Shaping a helical minibinder against a protein-tyrosine-phosphatase

A protein surface that mixes hydrophobic side chains, charged groups and exposed backbone poses a chemical problem: a binder must cover the greasy parts without stranding the polar ones away from water. Here that surface belongs to a protein-tyrosine-phosphatase from an unclassified Glaciimonas, and the binder is a 78-residue minibinder that meets it with two helices. All structures and binding outcomes below are computed predictions, not measurements.

Target sequence: MINTILVLCLGNICRSPMAEGLFKQALPEKKIFSAGITAMVGHPADPFTIEILQQRGIDISEHRGQGLVSWMVSQADLIMTMDIAQKQYVEQKYPSAKGKVFRLGEYANSDIADPYRKDKAAFEQSYTLINAGVEEWVKRLHKIEQPVRPVKKAAHE

Starting binder: QSLSEEEFLEDLRDMIEEHRETLEVIKERYRKQREKYGSNITEAQREEIEENFEISLRLFLDEVEFRLEQLLEAFASQ

The two are predicted to dock like this:
Amino acid sequence: MINTILVLCLGNICRSPMAEGLFKQALPEKKIFSAGITAMVGHPADPFTIEILQQRGIDISEHRGQGLVSWMVSQADLIMTMDIAQKQYVEQKYPSAKGKVFRLGEYANSDIADPYRKDKAAFEQSYTLINAGVEEWVKRLHKIEQPVRPVKKAAHE
Amino acid sequence: QSLSEEEFLEDLRDMIEEHRETLEVIKERYRKQREKYGSNITEAQREEIEENFEISLRLFLDEVEFRLEQLLEAFASQ
Repeated sequence: MINTILVLCLGNICRSPMAEGLFKQALPEKKIFSAGITAMVGHPADPFTIEILQQRGIDISEHRGQGLVSWMVSQADLIMTMDIAQKQYVEQKYPSAKGKVFRLGEYANSDIADPYRKDKAAFEQSYTLINAGVEEWVKRLHKIEQPVRPVKKAAHE
Repeated sequence: QSLSEEEFLEDLRDMIEEHRETLEVIKERYRKQREKYGSNITEAQREEIEENFEISLRLFLDEVEFRLEQLLEAFASQ
């Protein structure tokens, strides 16, 4: 069972709080939290991120940026990153995390650009990519987490 | 823009090596989780560790399957 999902970006104010909110809405039984590789510690989420999620019934007004630390990596069953550079960074700094670190856009082969200090259209584009990634991961997790019994049978027969 | 047979086989080999490394990390995490409790592990703890390992393997295989499909499509589409 994937019980804990950690979502990463650089600042933890634009992209990862957005993804966190969407994951919490889709997977209310799971522990979802986010952090930043170069976090803006103590800052609220970007006003555009708050606005875009509010329009979709998701309130992240209490979010405060926090830095990535080793216990978060150890606790997470799945770690989401916004781009390949962040994935590589986490795998290099925390080698034991290899195999549970993926891009949010992994299965669309897409990196999600940082909208920080750009206009709302850039944040809406990030939302579109982030939401698509969240929806894809929710589907894959449901497939992967289906009750599995140790019966030697080819399920694809 | 074409992927020659040599390029395809080289890319496949590189993919296998990368995934082999990942599999070793998954196996090492499992071994360390078992060792954390030693002989005092409860049945519930063992079941959780075994389930987590199985889920990790399913996540791994799902990605391998996807990457193989992408590579085959690139080769076949030339």

The binder's first helix lays T22, V25 and R29 against target S96 and K98. Its second helix runs past target M1, I2, F102 and Y107 and the helix bearing R140 and I144. Each candidate is made from, and compared with, the baseline, meaning the best design so far.

Candidate 1 carries E51Q and R67V, and the predicted effect is neutral for binding. On the second helix, position 51 loosens its contact with target M1, while position 67 loses both a salt bridge to target E106 and a likely repulsion from target R103. These changes may offset each other, helped by a new bridge from binder E65 to target K143. Neither substitution is kept.

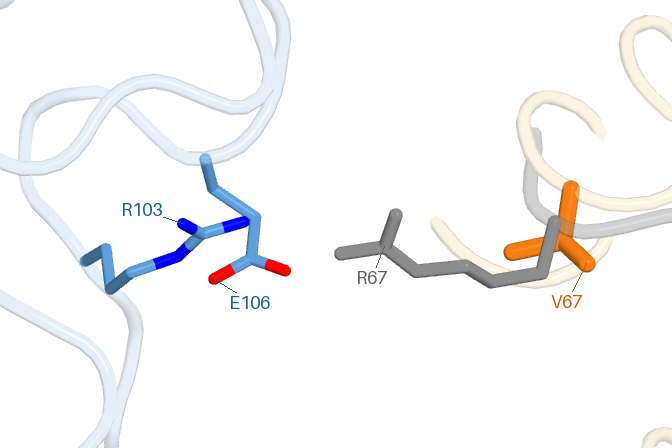
R67V is shown near target R103 and E106, with the old side chain gray, the new one orange and target residues blue. Here and below, any dashes link polar atoms that lie close in one sampled model; the text follows the consensus of the predictions, so the two can differ.

For this binder, candidate 2, T22V with R67N, is predicted to hinder binding. Threonine on the first helix rests against target K98, whereas valine only grazes target G99, and asparagine gives up the bridge to target E106. Since candidate 1 tolerates losing that bridge, suspicion falls on T22V, though it is not isolated.

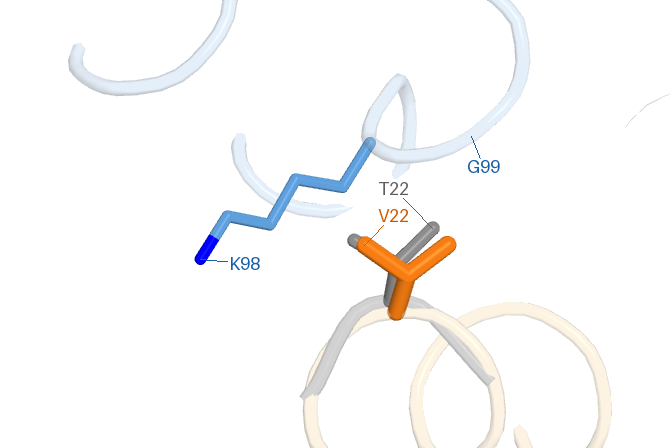
T22V is shown beside target K98 and G99.

Candidate 3, V25A with R29K, greatly weakens predicted binding. In the baseline, binder V25 lies against target S96 and K98, and binder R29 hydrogen-bonds to their backbone. The variant cannot be placed reliably. Alanine offers less packing surface, and lysine keeps arginine's charge without its broad array of hydrogen-bond donors, so either could be responsible.

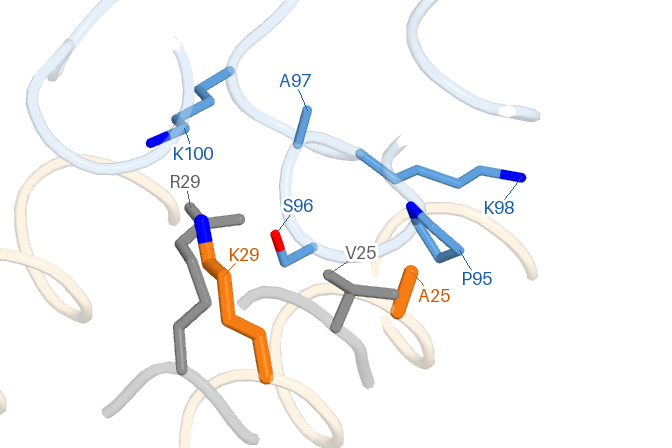
V25A and R29K appear with target S96, A97, K98 and K100.

With E21M and R29Y, candidate 4 is predicted to bind far less tightly. Binder E21 originally just brushes target K98, while R29 holds the nearby backbone. The variant settles in a different pose, with its tyrosine against target V41 and its methionine grazing target R64. Losing the arginine's hydrogen bonds plausibly releases the first helix.

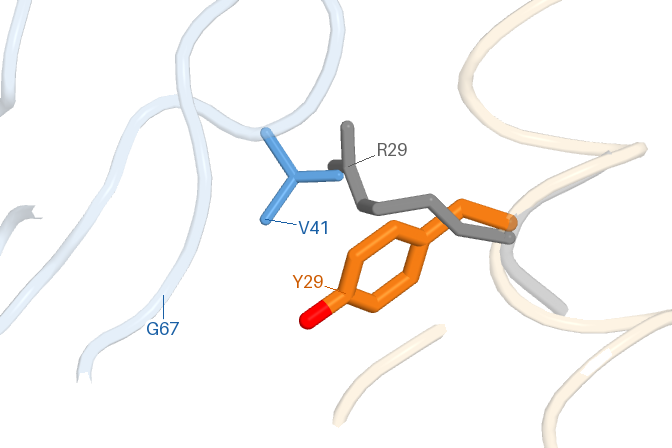
R29Y is shown with target V41 and G67, the old binder overlaid on the variant's pose.

Candidate 5 combines T22E, R29Q and E54W, and the computed verdict is strongly unfavorable. No dependable pose emerges. The substitutions alter two residues that engage target K98 and put a bulky ring at position 54, which scarcely reaches target V148. Glutamine may be too short to stand in for arginine, but the three effects cannot be separated.

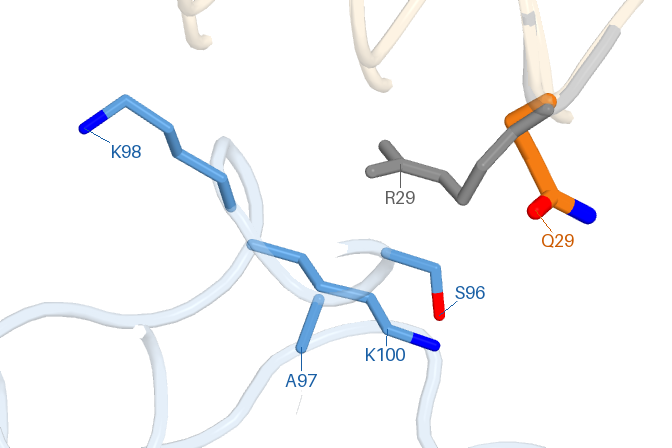
R29Q is overlaid on the baseline pose beside target S96, A97, K98 and K100.

Once E51I and L59P are made in candidate 6, the modelled interaction is severely undermined. Binder E51 had rested on target M1, and L59 on target F102 and I144; now the binder's position is uncertain. Proline is the likelier cause, since it removes leucine's packing and lacks the backbone hydrogen needed in the middle of a helix.

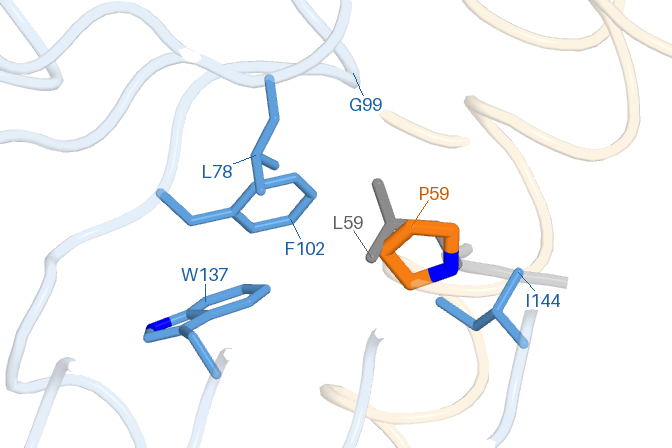
L59P is shown among target L78, F102, W137 and I144.

Candidate 7 carries I55V and L59F, and the predicted effect is strongly unfavorable for binding. Valine keeps target I2 but loses I144 and E145. Phenylalanine leaves target F102 and meets target I2, L78, L141 and I144. Touching more residues need not mean fitting better: the rigid ring may be too large for the helix to seat well.

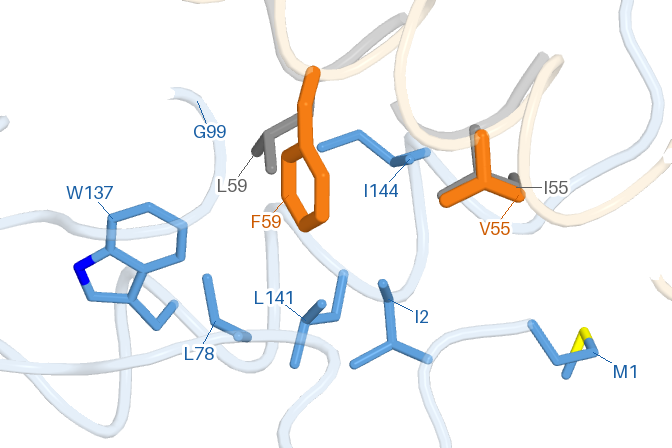
I55V and L59F appear with target I2, L78, L141 and I144.

For this binder, candidate 8, E54A with L59F, is expected to hinder binding greatly. Alanine loses only a glancing contact with target V148. The ring lodges among target I2, W137, L141 and I144, and binder I55 loses target E145. Two large setbacks now share L59F, which suggests that this hydrophobic patch is selective about shape.

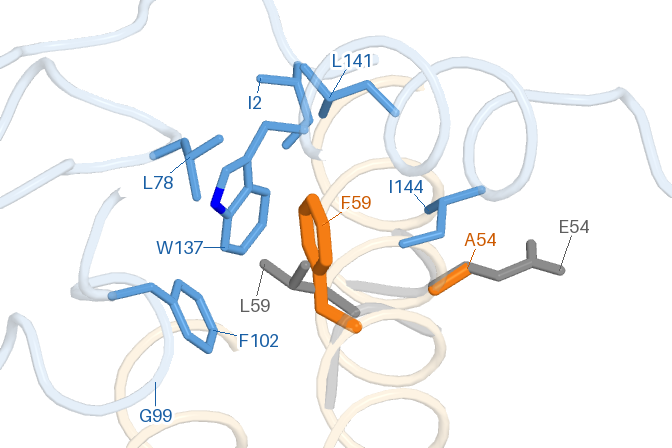
E54A and L59F appear with target I2, F102, W137, L141 and I144.

Candidate 9, with E21D, R29Q and L59F, sharply weakens predicted binding. It has no trustworthy pose from which to read contacts. Position 21 is marginal in the baseline, so the likelier explanation is that the backbone hydrogen bonds of binder R29 and the hydrophobic fit of L59 are disturbed together. The starting design is still the baseline.

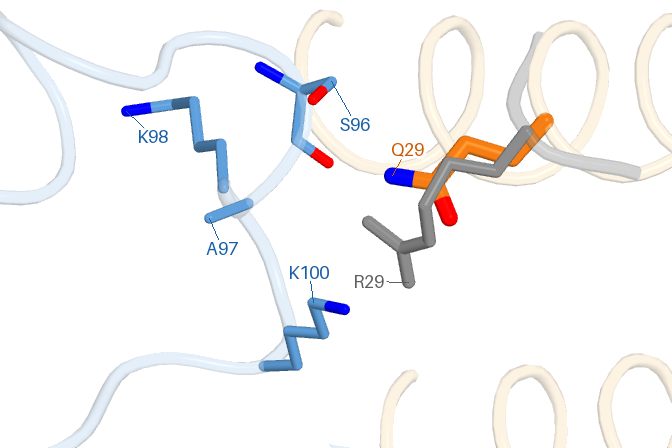
R29Q is shown near target S96, K98 and K100, with the variant laid onto the baseline pose.

With E63V and R67K, candidate 10 is predicted to bind more tightly. Binder E63 had pressed against target F102 while holding its negative charge near target E106. Valine keeps the packing without that repulsion. Likewise, lysine keeps the salt bridge to target E106 but no longer crowds the positive target R103, and binder I26 gains contact with target G99. Relief of like charges probably explains the gain, although neither substitution can claim it alone. Both enter the baseline.

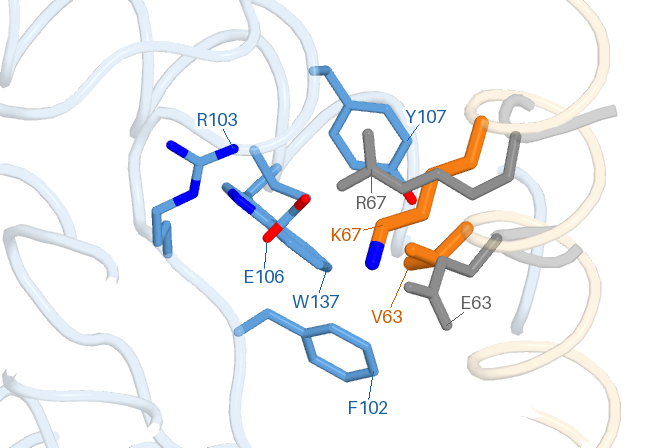
E63V and R67K appear with target F102, R103, E106, Y107 and W137.

Candidate 11 pairs E51K with N52G, and the computed verdict is neutral. Both original residues, on the second helix, only skim target M1. Lysine does the same, and glycine has no lasting contact. Tolerance of a charge reversal suggests that charge at position 51 matters little. The baseline is unchanged.

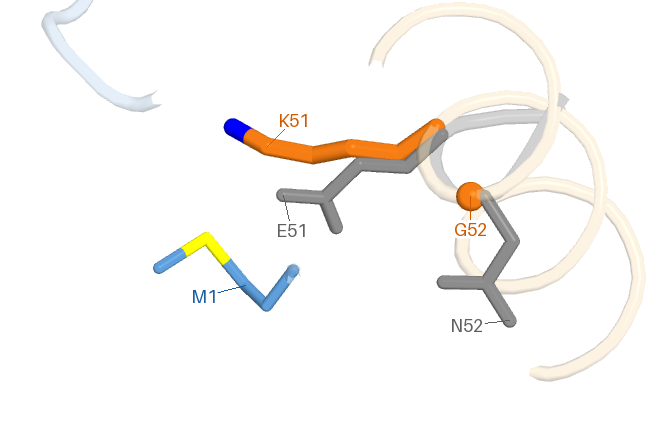
E51K and N52G are shown beside target M1.

Once R29H and N52L are made in candidate 12, the modelled interaction is undermined. Leucine gains packing against target D77, but histidine loses the hydrogen bonds to the backbone of target S96 and K98 and finds no substitute. Every replacement of R29 so far accompanies a loss, which points to a need for arginine's reach and donor geometry.

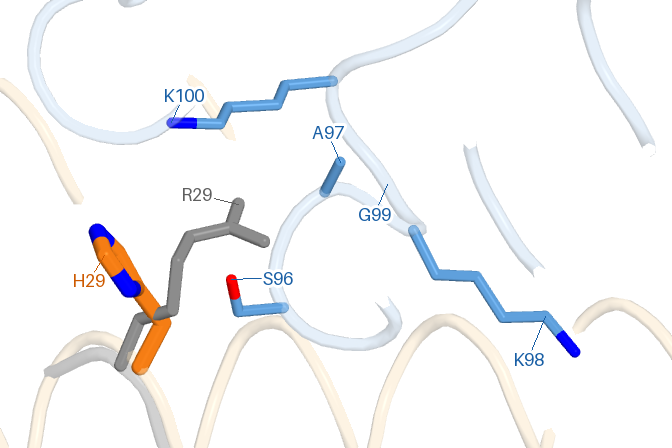
R29H is shown with target S96, K98, G99 and K100.

Candidate 13 carries E21D, D62W and F66Y, and the predicted effect is strongly unfavorable for binding. In the baseline, binder D62 on the second helix forms salt bridges with target R140 and K143 and a hydrogen bond with target Y107, against which binder F66 also rests. The variant has no reliable placement. Putting bulky, uncharged tryptophan in this polar cluster seems the likeliest cause, though the other substitutions may contribute.

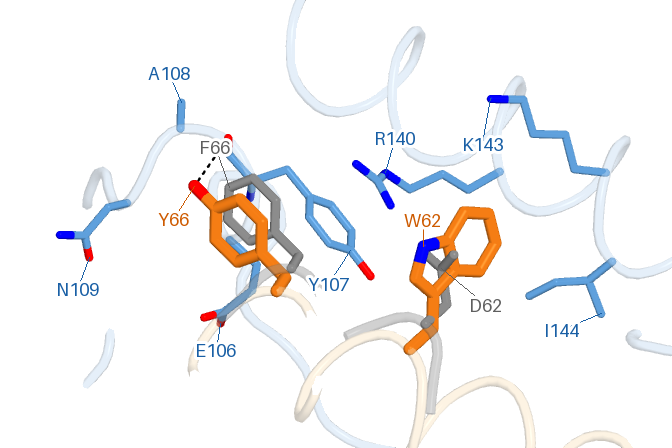
D62W and F66Y appear with target Y107, R140, K143 and I144.

For this binder, candidate 14, I26R with R58N, is predicted to hinder binding. Position 26 slips from packing against target G99 to grazing it. Binder R58 had lain along target I144 and V148 and hydrogen-bonded to the backbone of target I144 and Q146, whereas the short, polar asparagine hardly reaches I144. Binder L59 also loses target F102. Thinner packing on both helices may explain the result.

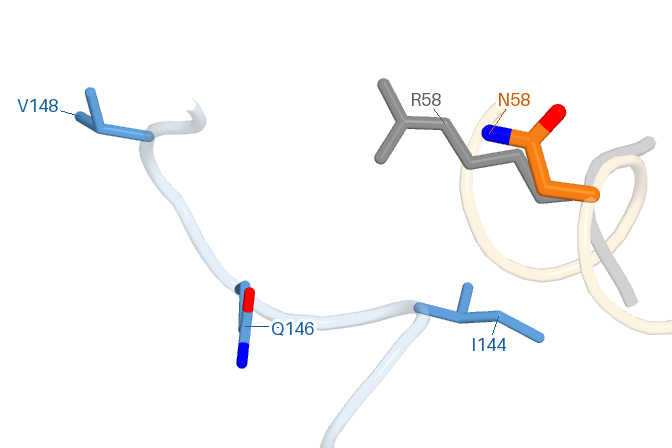
R58N is shown beside target I144, Q146 and V148.

Candidate 15, with N52T, I55V and R58L, improves predicted binding. Threonine turns a faint contact into a hydrogen bond to the backbone of target M1 and packs against target D77. Valine holds target I2 and I144 while trading M1 for E145. Leucine gives up arginine's hydrogen bonds but still covers target I144, so packing may be what asparagine lacked at position 58. Elsewhere, binder E48 gains a hydrogen bond to target N3, while binder L59 loses target F102 and binder D62 loses target K143 and I144. All three substitutions join the baseline and share the credit. The presence of I55V here further implicates L59F in candidate 7.

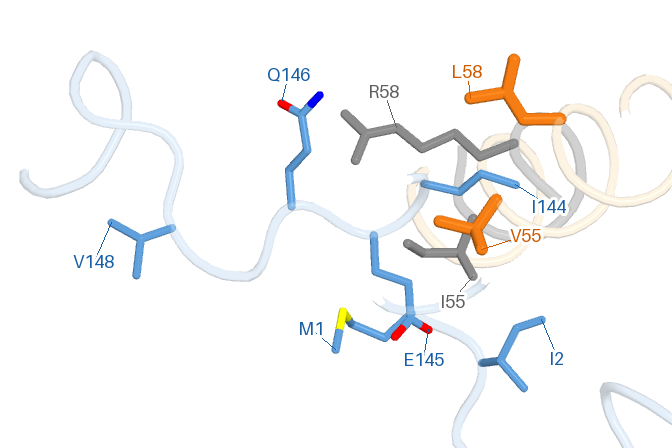
I55V and R58L appear with target M1, I2, I144, E145 and V148.

With I26M and E51S, candidate 16 is expected to bind more tightly. Methionine rests on target G99, as isoleucine did. At position 51, simple packing against target M1 gives way to hydrogen bonds with its backbone, including one between the two main chains. Binder V63 also gains target W137. The small serine may let the target's amino terminus approach more closely, though its share is not isolated. Both substitutions are carried forward.

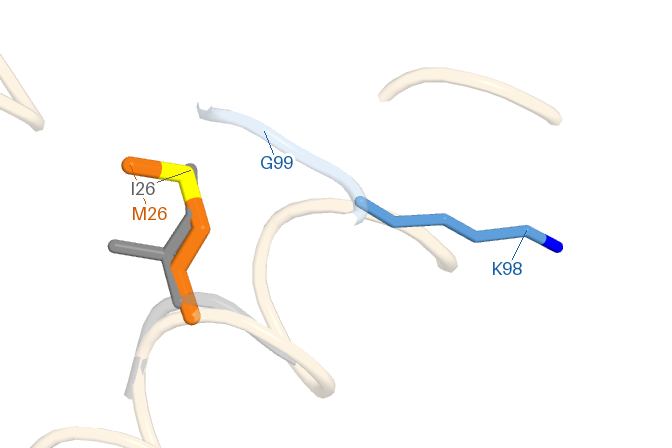
I26M is shown beside target K98 and G99.

Candidate 17 pairs Q33K with F53H, and the computed verdict is neutral. Neither original residue engages the target consistently. Lysine on the first helix just reaches target D77 without forming a salt bridge, and histidine on the second stays out of contact. A nearby opposite charge is apparently not enough, and the baseline stands.

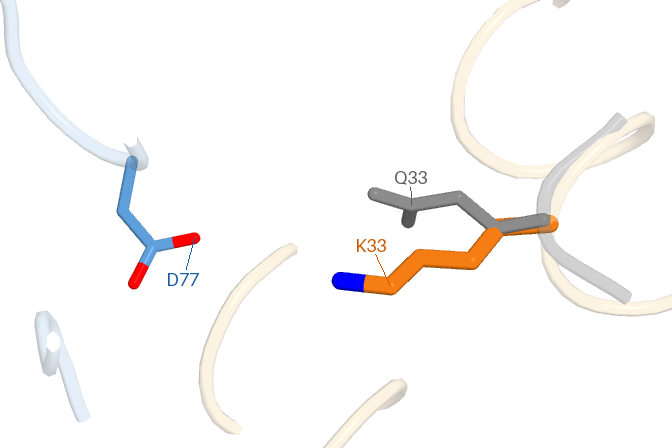
Q33K is shown near target D77.

Once L59R and K67F are made in candidate 18, the modelled interaction is severely undermined. In the baseline, binder L59 nestles among target W137, L141 and I144, while binder K67 only brushes target E106. No convincing pose is found for the variant. The cost of burying arginine's charge in a hydrophobic patch is the most plausible reason, though K67F may add to it.

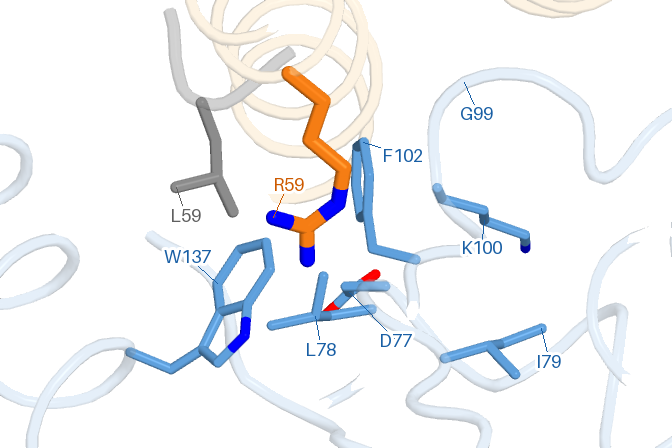
L59R is overlaid on the baseline pose near target D77, L78, F102 and W137.

Candidate 19 carries S2N and F53H, and the predicted effect is neutral for binding. Binder position 2 lies at the start of the first helix and position 53 on the second. Neither makes lasting contact with the target before or after, which fits the outcome, and neither substitution is kept.

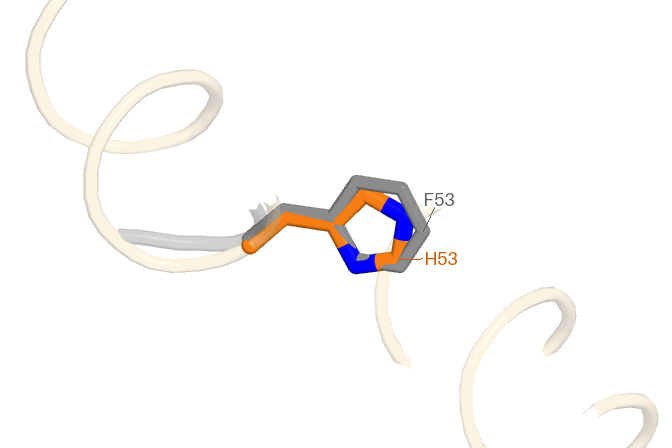
F53H is shown with no target residue close enough to draw.

The best design overall is candidate 16, which carries I26M, E51S, N52T, I55V, R58L, E63V and R67K. Its interface is modelled with confidence, and its predicted binding is far better than that of the starting design.

Final binder: QSLSEEEFLEDLRDMIEEHRETLEVMKERYRKQREKYGSNITEAQREEIESTFEVSLLLFLDVVEFKLEQLLEAFASQ

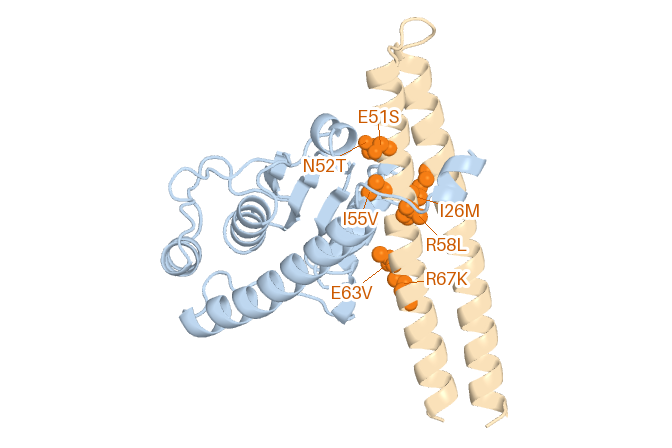
The final complex shows the target in pale blue and the binder in pale orange, with side chains that differ from the start as orange spheres.

On the second helix, the predictions favor medium-sized aliphatic side chains. Binder V55, L58 and L59 cover the patch formed by target I2, W137, L141 and I144. Binder F60 and V63 meet target F102, and binder F66 meets target Y107. Beside this core, an aspartate at 62 pairs with target R140 and Y107. Small hydroxyl-bearing residues at 51 and 52 hydrogen-bond to the backbone of target M1, with binder E48 reaching target N3.

On the first helix, the predictions favor arginine at 29 to hold the backbone of target S96 and K98, supported by packing from binder T22, V25 and M26. Binder positions 2, 33 and 53 appear permissive. Because the substitutions come in groups, the warnings are inferences: avoid replacing R29, putting a ring, proline or charge at 59, exchanging D62 for a bulky uncharged residue, leaving a short polar side chain at 58, or setting like charges beside target R103 and E106.